The target is a YbjN domain-containing protein from Rhodopirellula baltica. Its site spans an acidic helix near the C-terminus, a short stretch near the N-terminus, and neighboring strands and loops.

Target sequence: MEPFVPAIWNVLHDGGIQRIEGTIPGDIHVHVSIEYLRERFGDEGDTIIVTLFDCDVFSHRLNNAEHAVSDLTAIANESLTILSTEMEGPLCRVFTGVGVLEVRCDGGAISLDSGRNVSLEELISVAEAYLDEWELRSKSSR

Starting minibinder, 74 residues: MTKKQELFFLKLQLKQQVMKAAKGFSNGEFKNPEEFFKDLIDIFKEIIKKNPEFKDELIDFFKLLIIEIIEELQ

Backbone model:
């Protein structure tokens, strides 16, 4: 089993970071827009929320930038896409295509913007169903 | 972890690495298309080497990814 926090980011591949709330150090709430997964839950709403507990690192460095940005509003305004994740010790590195988002925290949780809590297992199951359907559509159109 | 979940995460890993390479190609990080596709094949080979029990399923999935990438380059 992959570590919980990197697994969350990996399942949200292609998701857009729409809004970020919280403080550093502290809890961070990342609102992710990923319509093809979100719509499968049925609850009214547009986003999946990743809550990261006790973050002491949350910053984004653009590929060509000398310095990382830690201001949450500034990071959210970048309209970043979640592409892939790797661990560097306790540091979670989320590749965004235009840079790297670095996160260090003490766990995480998933919820919907409707207020519904979602387990990692439930999120994975929904993503598996989507990927299976994507594969079937791809085979049918070829 | 079930075998189904293992395969799902391998497909996700493959897709993620391929999309990262595709972004690099769009940004001019490859000398030519041949070097780009060689990189994709190398990515695929490494995942298969570490996970031979899923070889057939991963081959099928990789083919779909390659087709999608070629269509996006058009």
């Amino acid at each position: 089993m992959e570590p919980f926090v990197p697994a969350i980011w990996n399942v949200l591949h292609d998701g857009g970071i729409q809004r970020i709330e919280g403080t550093i150090p502290g809890d961070i709430h990342v609102h992710v827009s990923i319509e093809y997964l979100r719509e499968r839950f049925g609850d009214e709403g547009d986003t999946i929320i990743v809550t990261l507990f006790d973050c002491d690192v949350f910053s984004h460095r653009l590929n060509n930038a000398e310095h990382a940005v830690s201001d949450l509003t500034a990071i959210a305004n970048e309209s970043l896409t979640i592409l892939s994740t790797e661990m560097e010790g306790p540091l979670c590195r989320v590749f965004t295509g235009v840079g790297v988002l670095e996160v260090r925290c003490d766990g995480g949780a998933i919820s919907l913007d409707s207020g519904r809590n979602v387990s990692l297992e439930e999120l994975i199951s929904v993503a598996e169903a989507y990927l299976d359907e994507w594969e079937l559509r791809s085979k049918s159109s070829r | 972890m079930t075998k189904k979940q293992e395969l799902f995460f391998l497909k996700l890993q493959l897709k993620q690495q391929v999309m990262k390479a595709a972004k690099g190609f769009s940004n001019g990080e490859f000398k030519n298309p041949e070097e780009f596709f060689k990189d994709l094949i190398d990515i695929f080979k490494e995942i298969i080497k570490k996970n031979p029990e899923f070889k057939d399923e991963l081959i099928d999935f990789f083919k779909l990814l390659i087709i999608e990438i070629i269509e996006e380059l058009q």

The binder meets the site with helices 1 and 3. All structures and binding outcomes here are computed, not measured. Each variant is made from and compared with the current lead, initially the starting design, and edits carry forward only where stated.

## Variant 1: K4H, F9I, K15S, Q16Y

Binder K4 grazes target E128 and D132, F9 rests on target V11 and I124, K15 engages target H13 and D14, and Q16 hydrogen-bonds to target N10. The variant is predicted to bind less readily. Binder H4 hydrogen-bonds to target E128, but I9 makes little contact, S15 disengages and Y16 loses the bonds to target N10. These losses probably outweigh the gain.

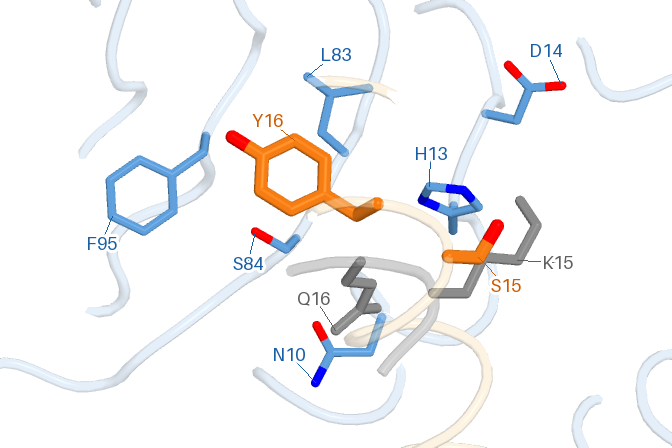
Q16Y and K15S near target N10, H13 and D14, with old side chains gray, new ones orange and target residues blue. Dashes in these pictures mark polar contacts in a single prediction; the discussion ignores those that don't recur across predictions.

## Variant 2: K23F

Binder K23, on helix 1, lies against target G97. The modelled hold is tighter, and this variant becomes the current lead. F23 covers target T81 and L83, a strand surface that likely suits an aromatic ring better than a charge.

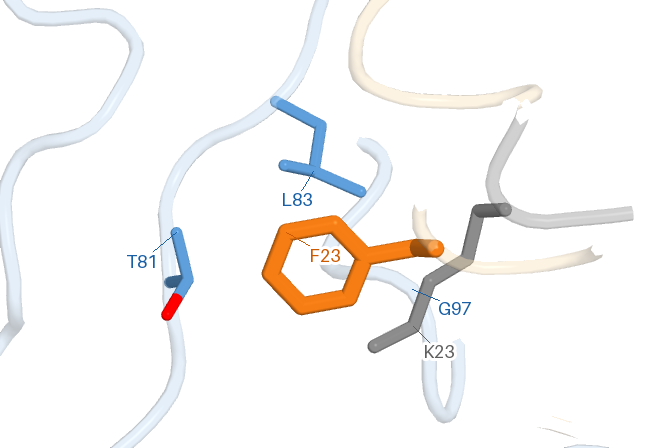
K23F with target T81, L83 and G97.

## Variant 3: D60E

Binder D60, on helix 3, has no lasting target contact. With D60E, the binder is expected to hold about as firmly. The longer acid finds no partner either.

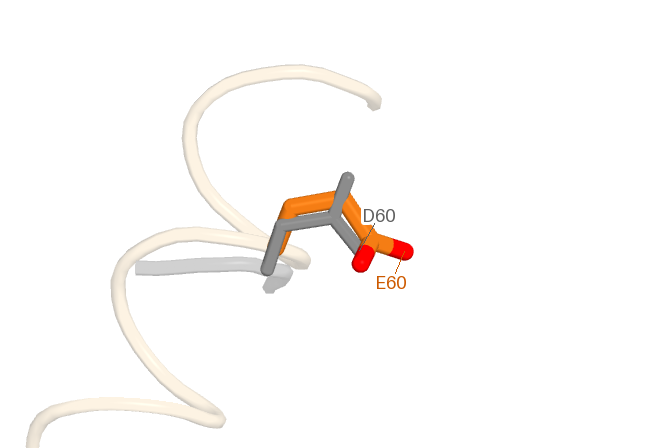
D60E, with no target residue close enough to draw.

## Variant 4: L65H

Binder L65, on helix 3, touches target W134. With L65H installed, the prediction is an inferior binder. Histidine keeps the contact, but its polar ring is probably a poorer match for tryptophan.

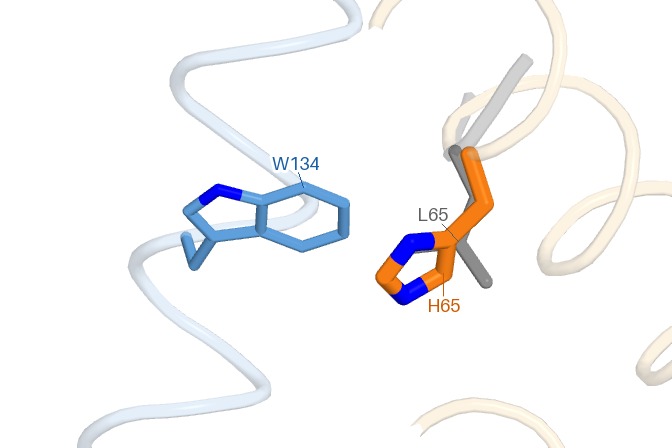
L65H beside target W134.

## Variant 5: M19R

Binder M19, on helix 1, rests against target H13 and D14. The variant is predicted to bind much as before. R19 forms a salt bridge with target D14, as does binder K15, while binder L65 leaves target W134. The cost of pulling charges from water may cancel the gain.

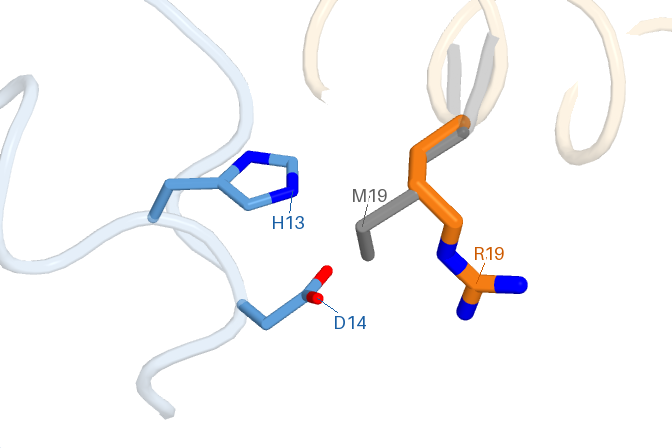
M19R with target H13 and D14.

## Variant 6: L12S

Binder L12, on helix 1, sits against target N10, V11 and H13. The computed hold is looser. Serine only brushes target N10 and H13, suggesting that leucine's nonpolar bulk fills useful space.

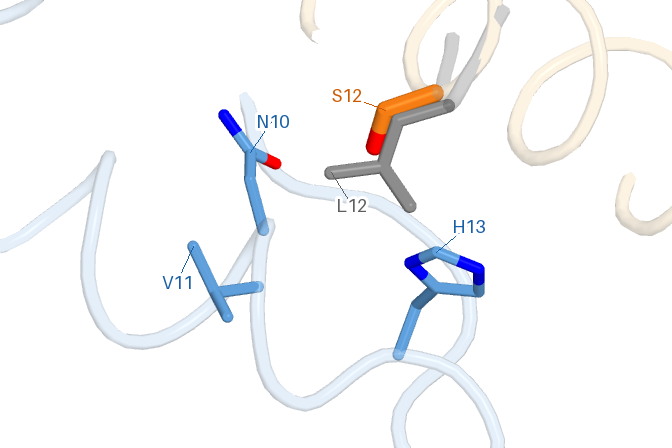
L12S with target N10, V11 and H13.

## Variant 7: I67D

Binder I67, on helix 3, leans on target R142. With I67D, the modelled binder holds about as firmly. D67 forms a salt bridge with that arginine, apparently an even trade for the packing.

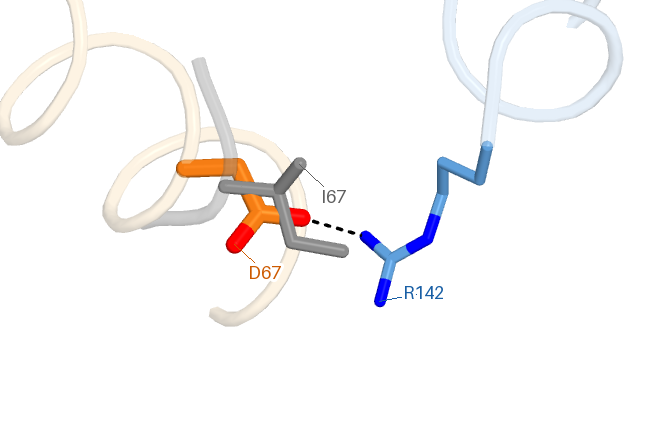
I67D beside target R142.

## Variant 8: Q5R, D60E

Binder Q5, early in helix 1, hydrogen-bonds to target E121, while binder D60 has no stable target partner. With both edits installed, the prediction is a far superior binder, which becomes the current lead.

R5 forms salt bridges with target E121 and E128 and lies against target I124, and binder K4 now pairs with target D132. E60 remains unengaged and is neutral alone, so the gain likely comes from placing a long, positive side chain against the acidic helix.

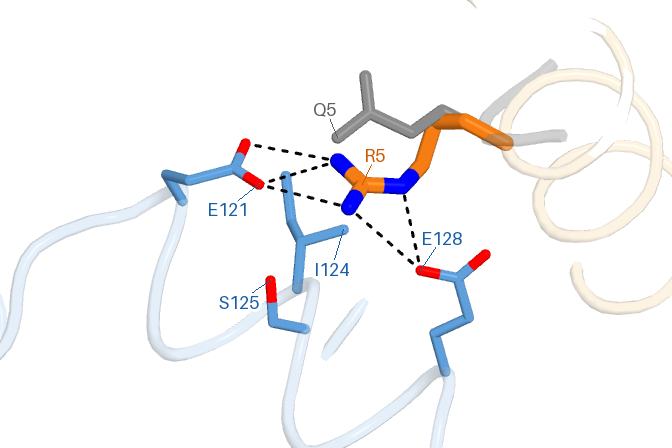
Q5R with target E121, I124, S125 and E128.

## Variant 9: K11Y, K15Q, Q16L, L64E

Binder K11 pairs with target E135, K15 and Q16 hydrogen-bond to target H13 and N10 respectively, and L64 nestles among target W134, E135, S138 and K139. The variant is predicted to bind far less readily. It cannot be placed reliably, so its contacts are unknown. Removing two positive charges and adding an acid plausibly suits this acidic surface poorly.

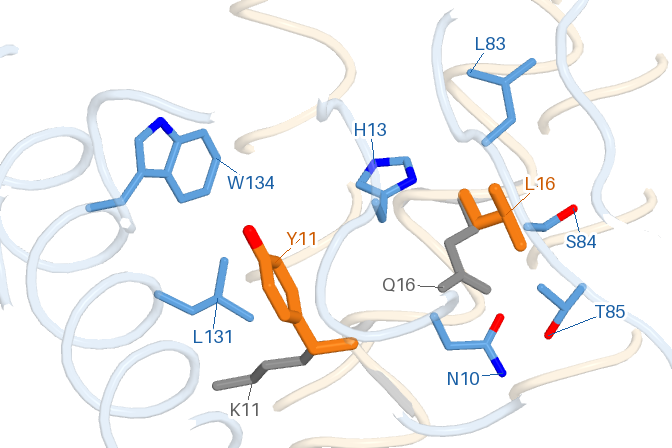
Q16L and K11Y, overlaid on the current lead's pose, with target N10, H13, S84 and L131.

## Variant 10: R5F, F9Y, N27D, E68D

Binder R5 bridges target E121 and E128, F9 touches target I124, N27 skims target G97, and E68 meets target W134. The predicted hold is far looser. Y9 and D68 keep their contacts and D27 has none. F5 merely rests on target E128, and binder K4 loses target D132. The lost salt bridges are the likeliest cause, though no edit is isolated.

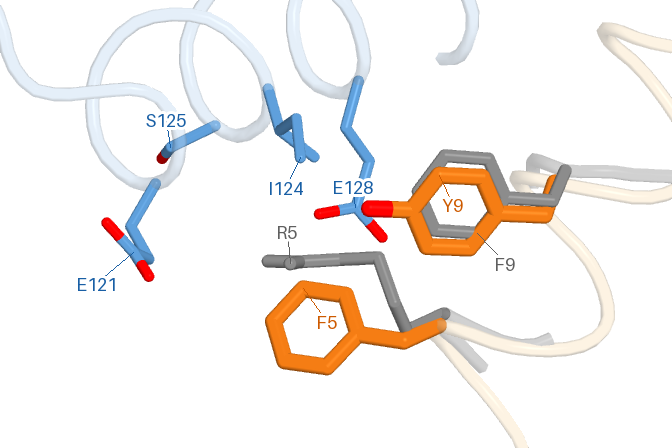
R5F and F9Y with target E121, I124 and E128.

## Variant 11: K11E, L12F, F61Y, L64I

Binder K11 pairs with target E135, L12 lightly contacts target N10, V11 and H13, and F61 and L64 both meet target W134 and E135. With these edits, the binder is expected to hold far less firmly. No dependable arrangement of the complex emerges. Charge repulsion at position 11 and altered nonpolar shapes could both contribute.

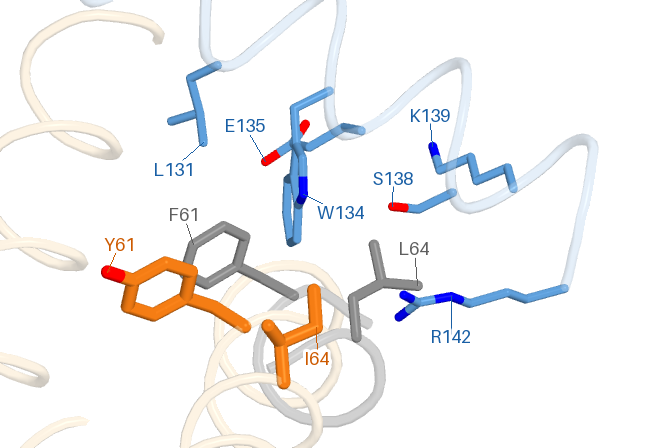
L64I and F61Y with target L131, W134 and E135.

## Variant 12: M19R

Binder M19 still lies against target H13 and D14 in the current lead, which now carries R5. With M19R installed, the prediction is a roughly equivalent binder. Binder R19 and K15 again pair with target D14, so added salt bridges need not improve a design.

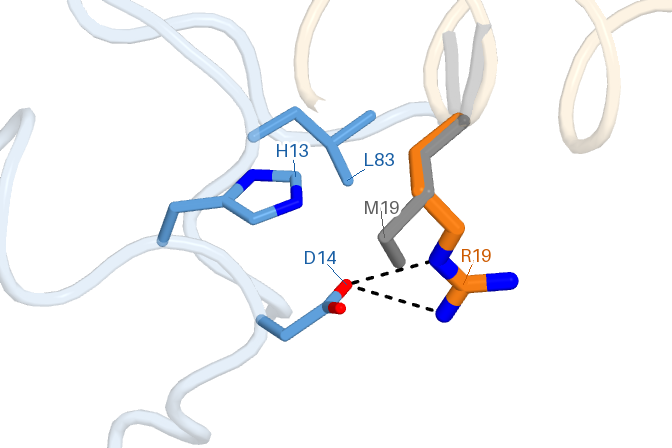
M19R with target H13, D14 and L83.

## Variant 13: Q17E, M19R, I59K, E68M

Binder Q17 and I59 make no persistent target contact, M19 touches target H13 and D14, and E68 touches target W134. The variant is predicted to bind more readily and becomes the current lead.

Binder R19 and K15 pair with target D14, K20 reaches target L83, and E17 and K59 stay unengaged. M68 keeps the contact with target W134, where a nonpolar chain may fit better than an acid. M19R alone is neutral, and the gain cannot be assigned to any one edit.

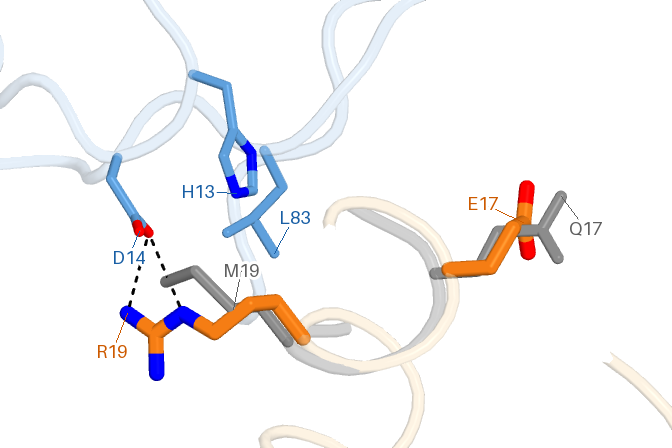
M19R and Q17E with target H13, D14 and L83.

## Variant 14: R5T, F23T, M68V, E71Y

Binder R5 bridges target E121 and E128, F23 covers target T81, L83 and G97, M68 meets target W134, and E71 pairs with target R142. The computed hold is far looser. V68 keeps its contact, but T5 makes only a hydrogen bond to target E128, T23 reaches only target G97, and Y71 disengages. Several losses probably add up.

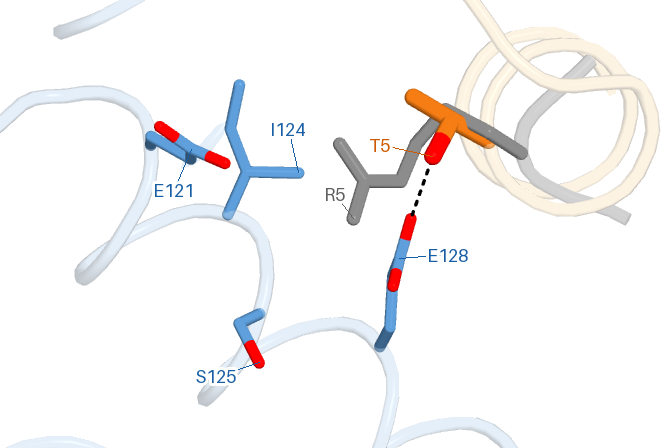
R5T with target E121, I124, S125 and E128.

## Variant 15: L12E, L64A

Binder L12 touches target H13, and L64 sits among target W134, E135, S138 and K139. With these edits, the modelled binder holds less firmly. E12 shifts to target L131, and A64 retains only target W134. Reduced nonpolar packing seems to outweigh a new salt bridge between binder E60 and target R142.

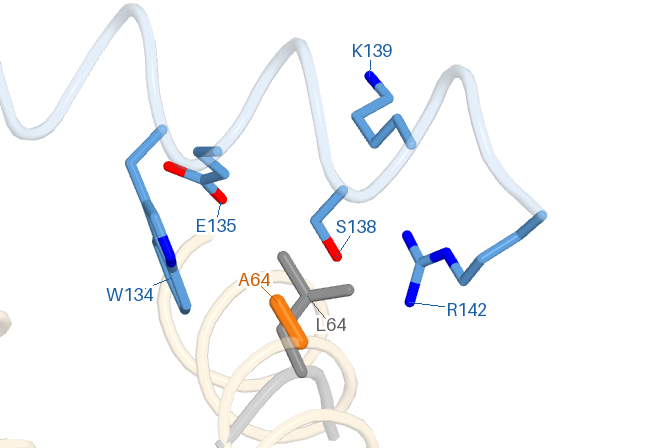
L64A with target W134, E135, S138 and K139.

## Variant 16: S26K

Binder S26, on helix 1, does not consistently touch the target. With S26K installed, a roughly equivalent binder is expected. Lysine also stays free, presumably leaving its charge unused.

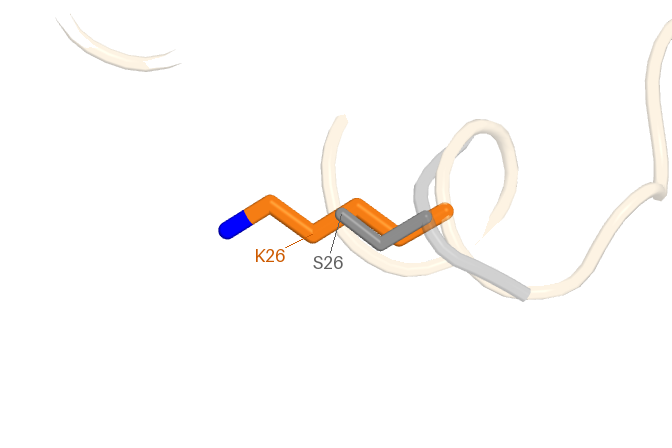
S26K, with no target residue near enough to show.

## Variant 17: K15R, K20L

Binder K15 hydrogen-bonds to target H13 and pairs with target D14, while K20 touches target L83 and hydrogen-bonds to target S84. The variant is predicted to bind far less readily. R15 keeps the salt bridge, but both hydrogen bonds vanish and L20 makes only glancing contacts. Binder R5 also loses its bond to target S125. These losses may matter, though they do not fully explain so large a drop.

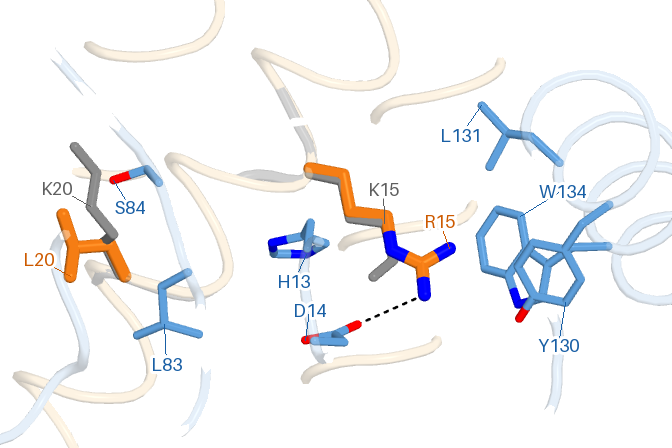
K15R and K20L with target H13, D14, L83 and S84.

## Variant 18: L10A, Q13D, K38N, I67D

Binder L10 and Q13 on helix 1 and K38 on helix 2 lack stable target contacts, while I67 leans on target R142. The predicted hold is neither clearly tighter nor looser. D67 again trades packing for a salt bridge, apparently evenly, and the other three remain unengaged.

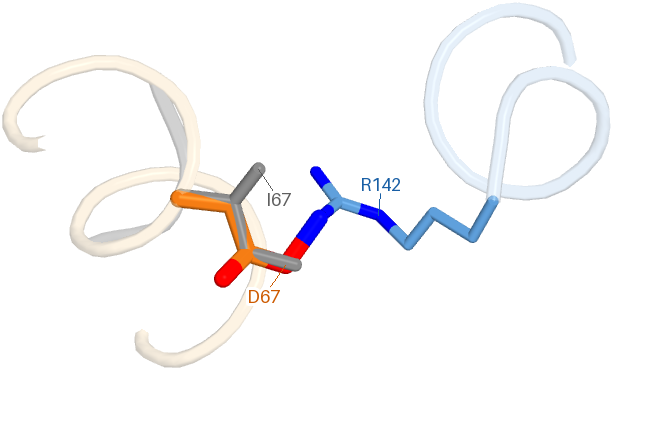
I67D next to target R142.

## Final design

The best design is variant 13, which carries Q5R, Q17E, M19R, K23F, I59K, D60E and E68M and is predicted to bind far better than the start.

Final sequence: MTKKRELFFLKLQLKQEVRKAAFGFSNGEFKNPEEFFKDLIDIFKEIIKKNPEFKDELKEFFKLLIIMIIEELQ

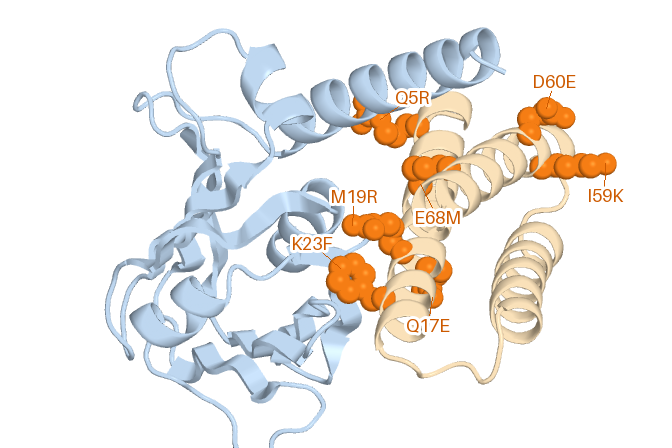
The final complex, with the target pale blue, the binder pale orange and side chains that differ from the start as orange spheres.

## What this target wants

The predictions most clearly favor arginine at binder position 5, facing target E121 and E128, and phenylalanine at 23, over target T81 and L83. They also prefer leucine at binder positions 12 and 65 to the polar replacements tried.

Combined edits give less direct support for keeping binder K4 and K11 against the acidic helix, K15, Q16 and K20 as hydrogen-bond partners for target H13, N10 and S84, and E71 opposite target R142. The same goes for the binder's nonpolar F61, L64 and M68 around target W134. Binder positions 19, 26, 60 and 67 tolerate the single edits tried, without clear gain.

The predictions disfavor removing positive charge opposite the target's acids, shrinking the nonpolar contacts or making them polar, and replacing hydrogen-bonding side chains with hydrophobic ones.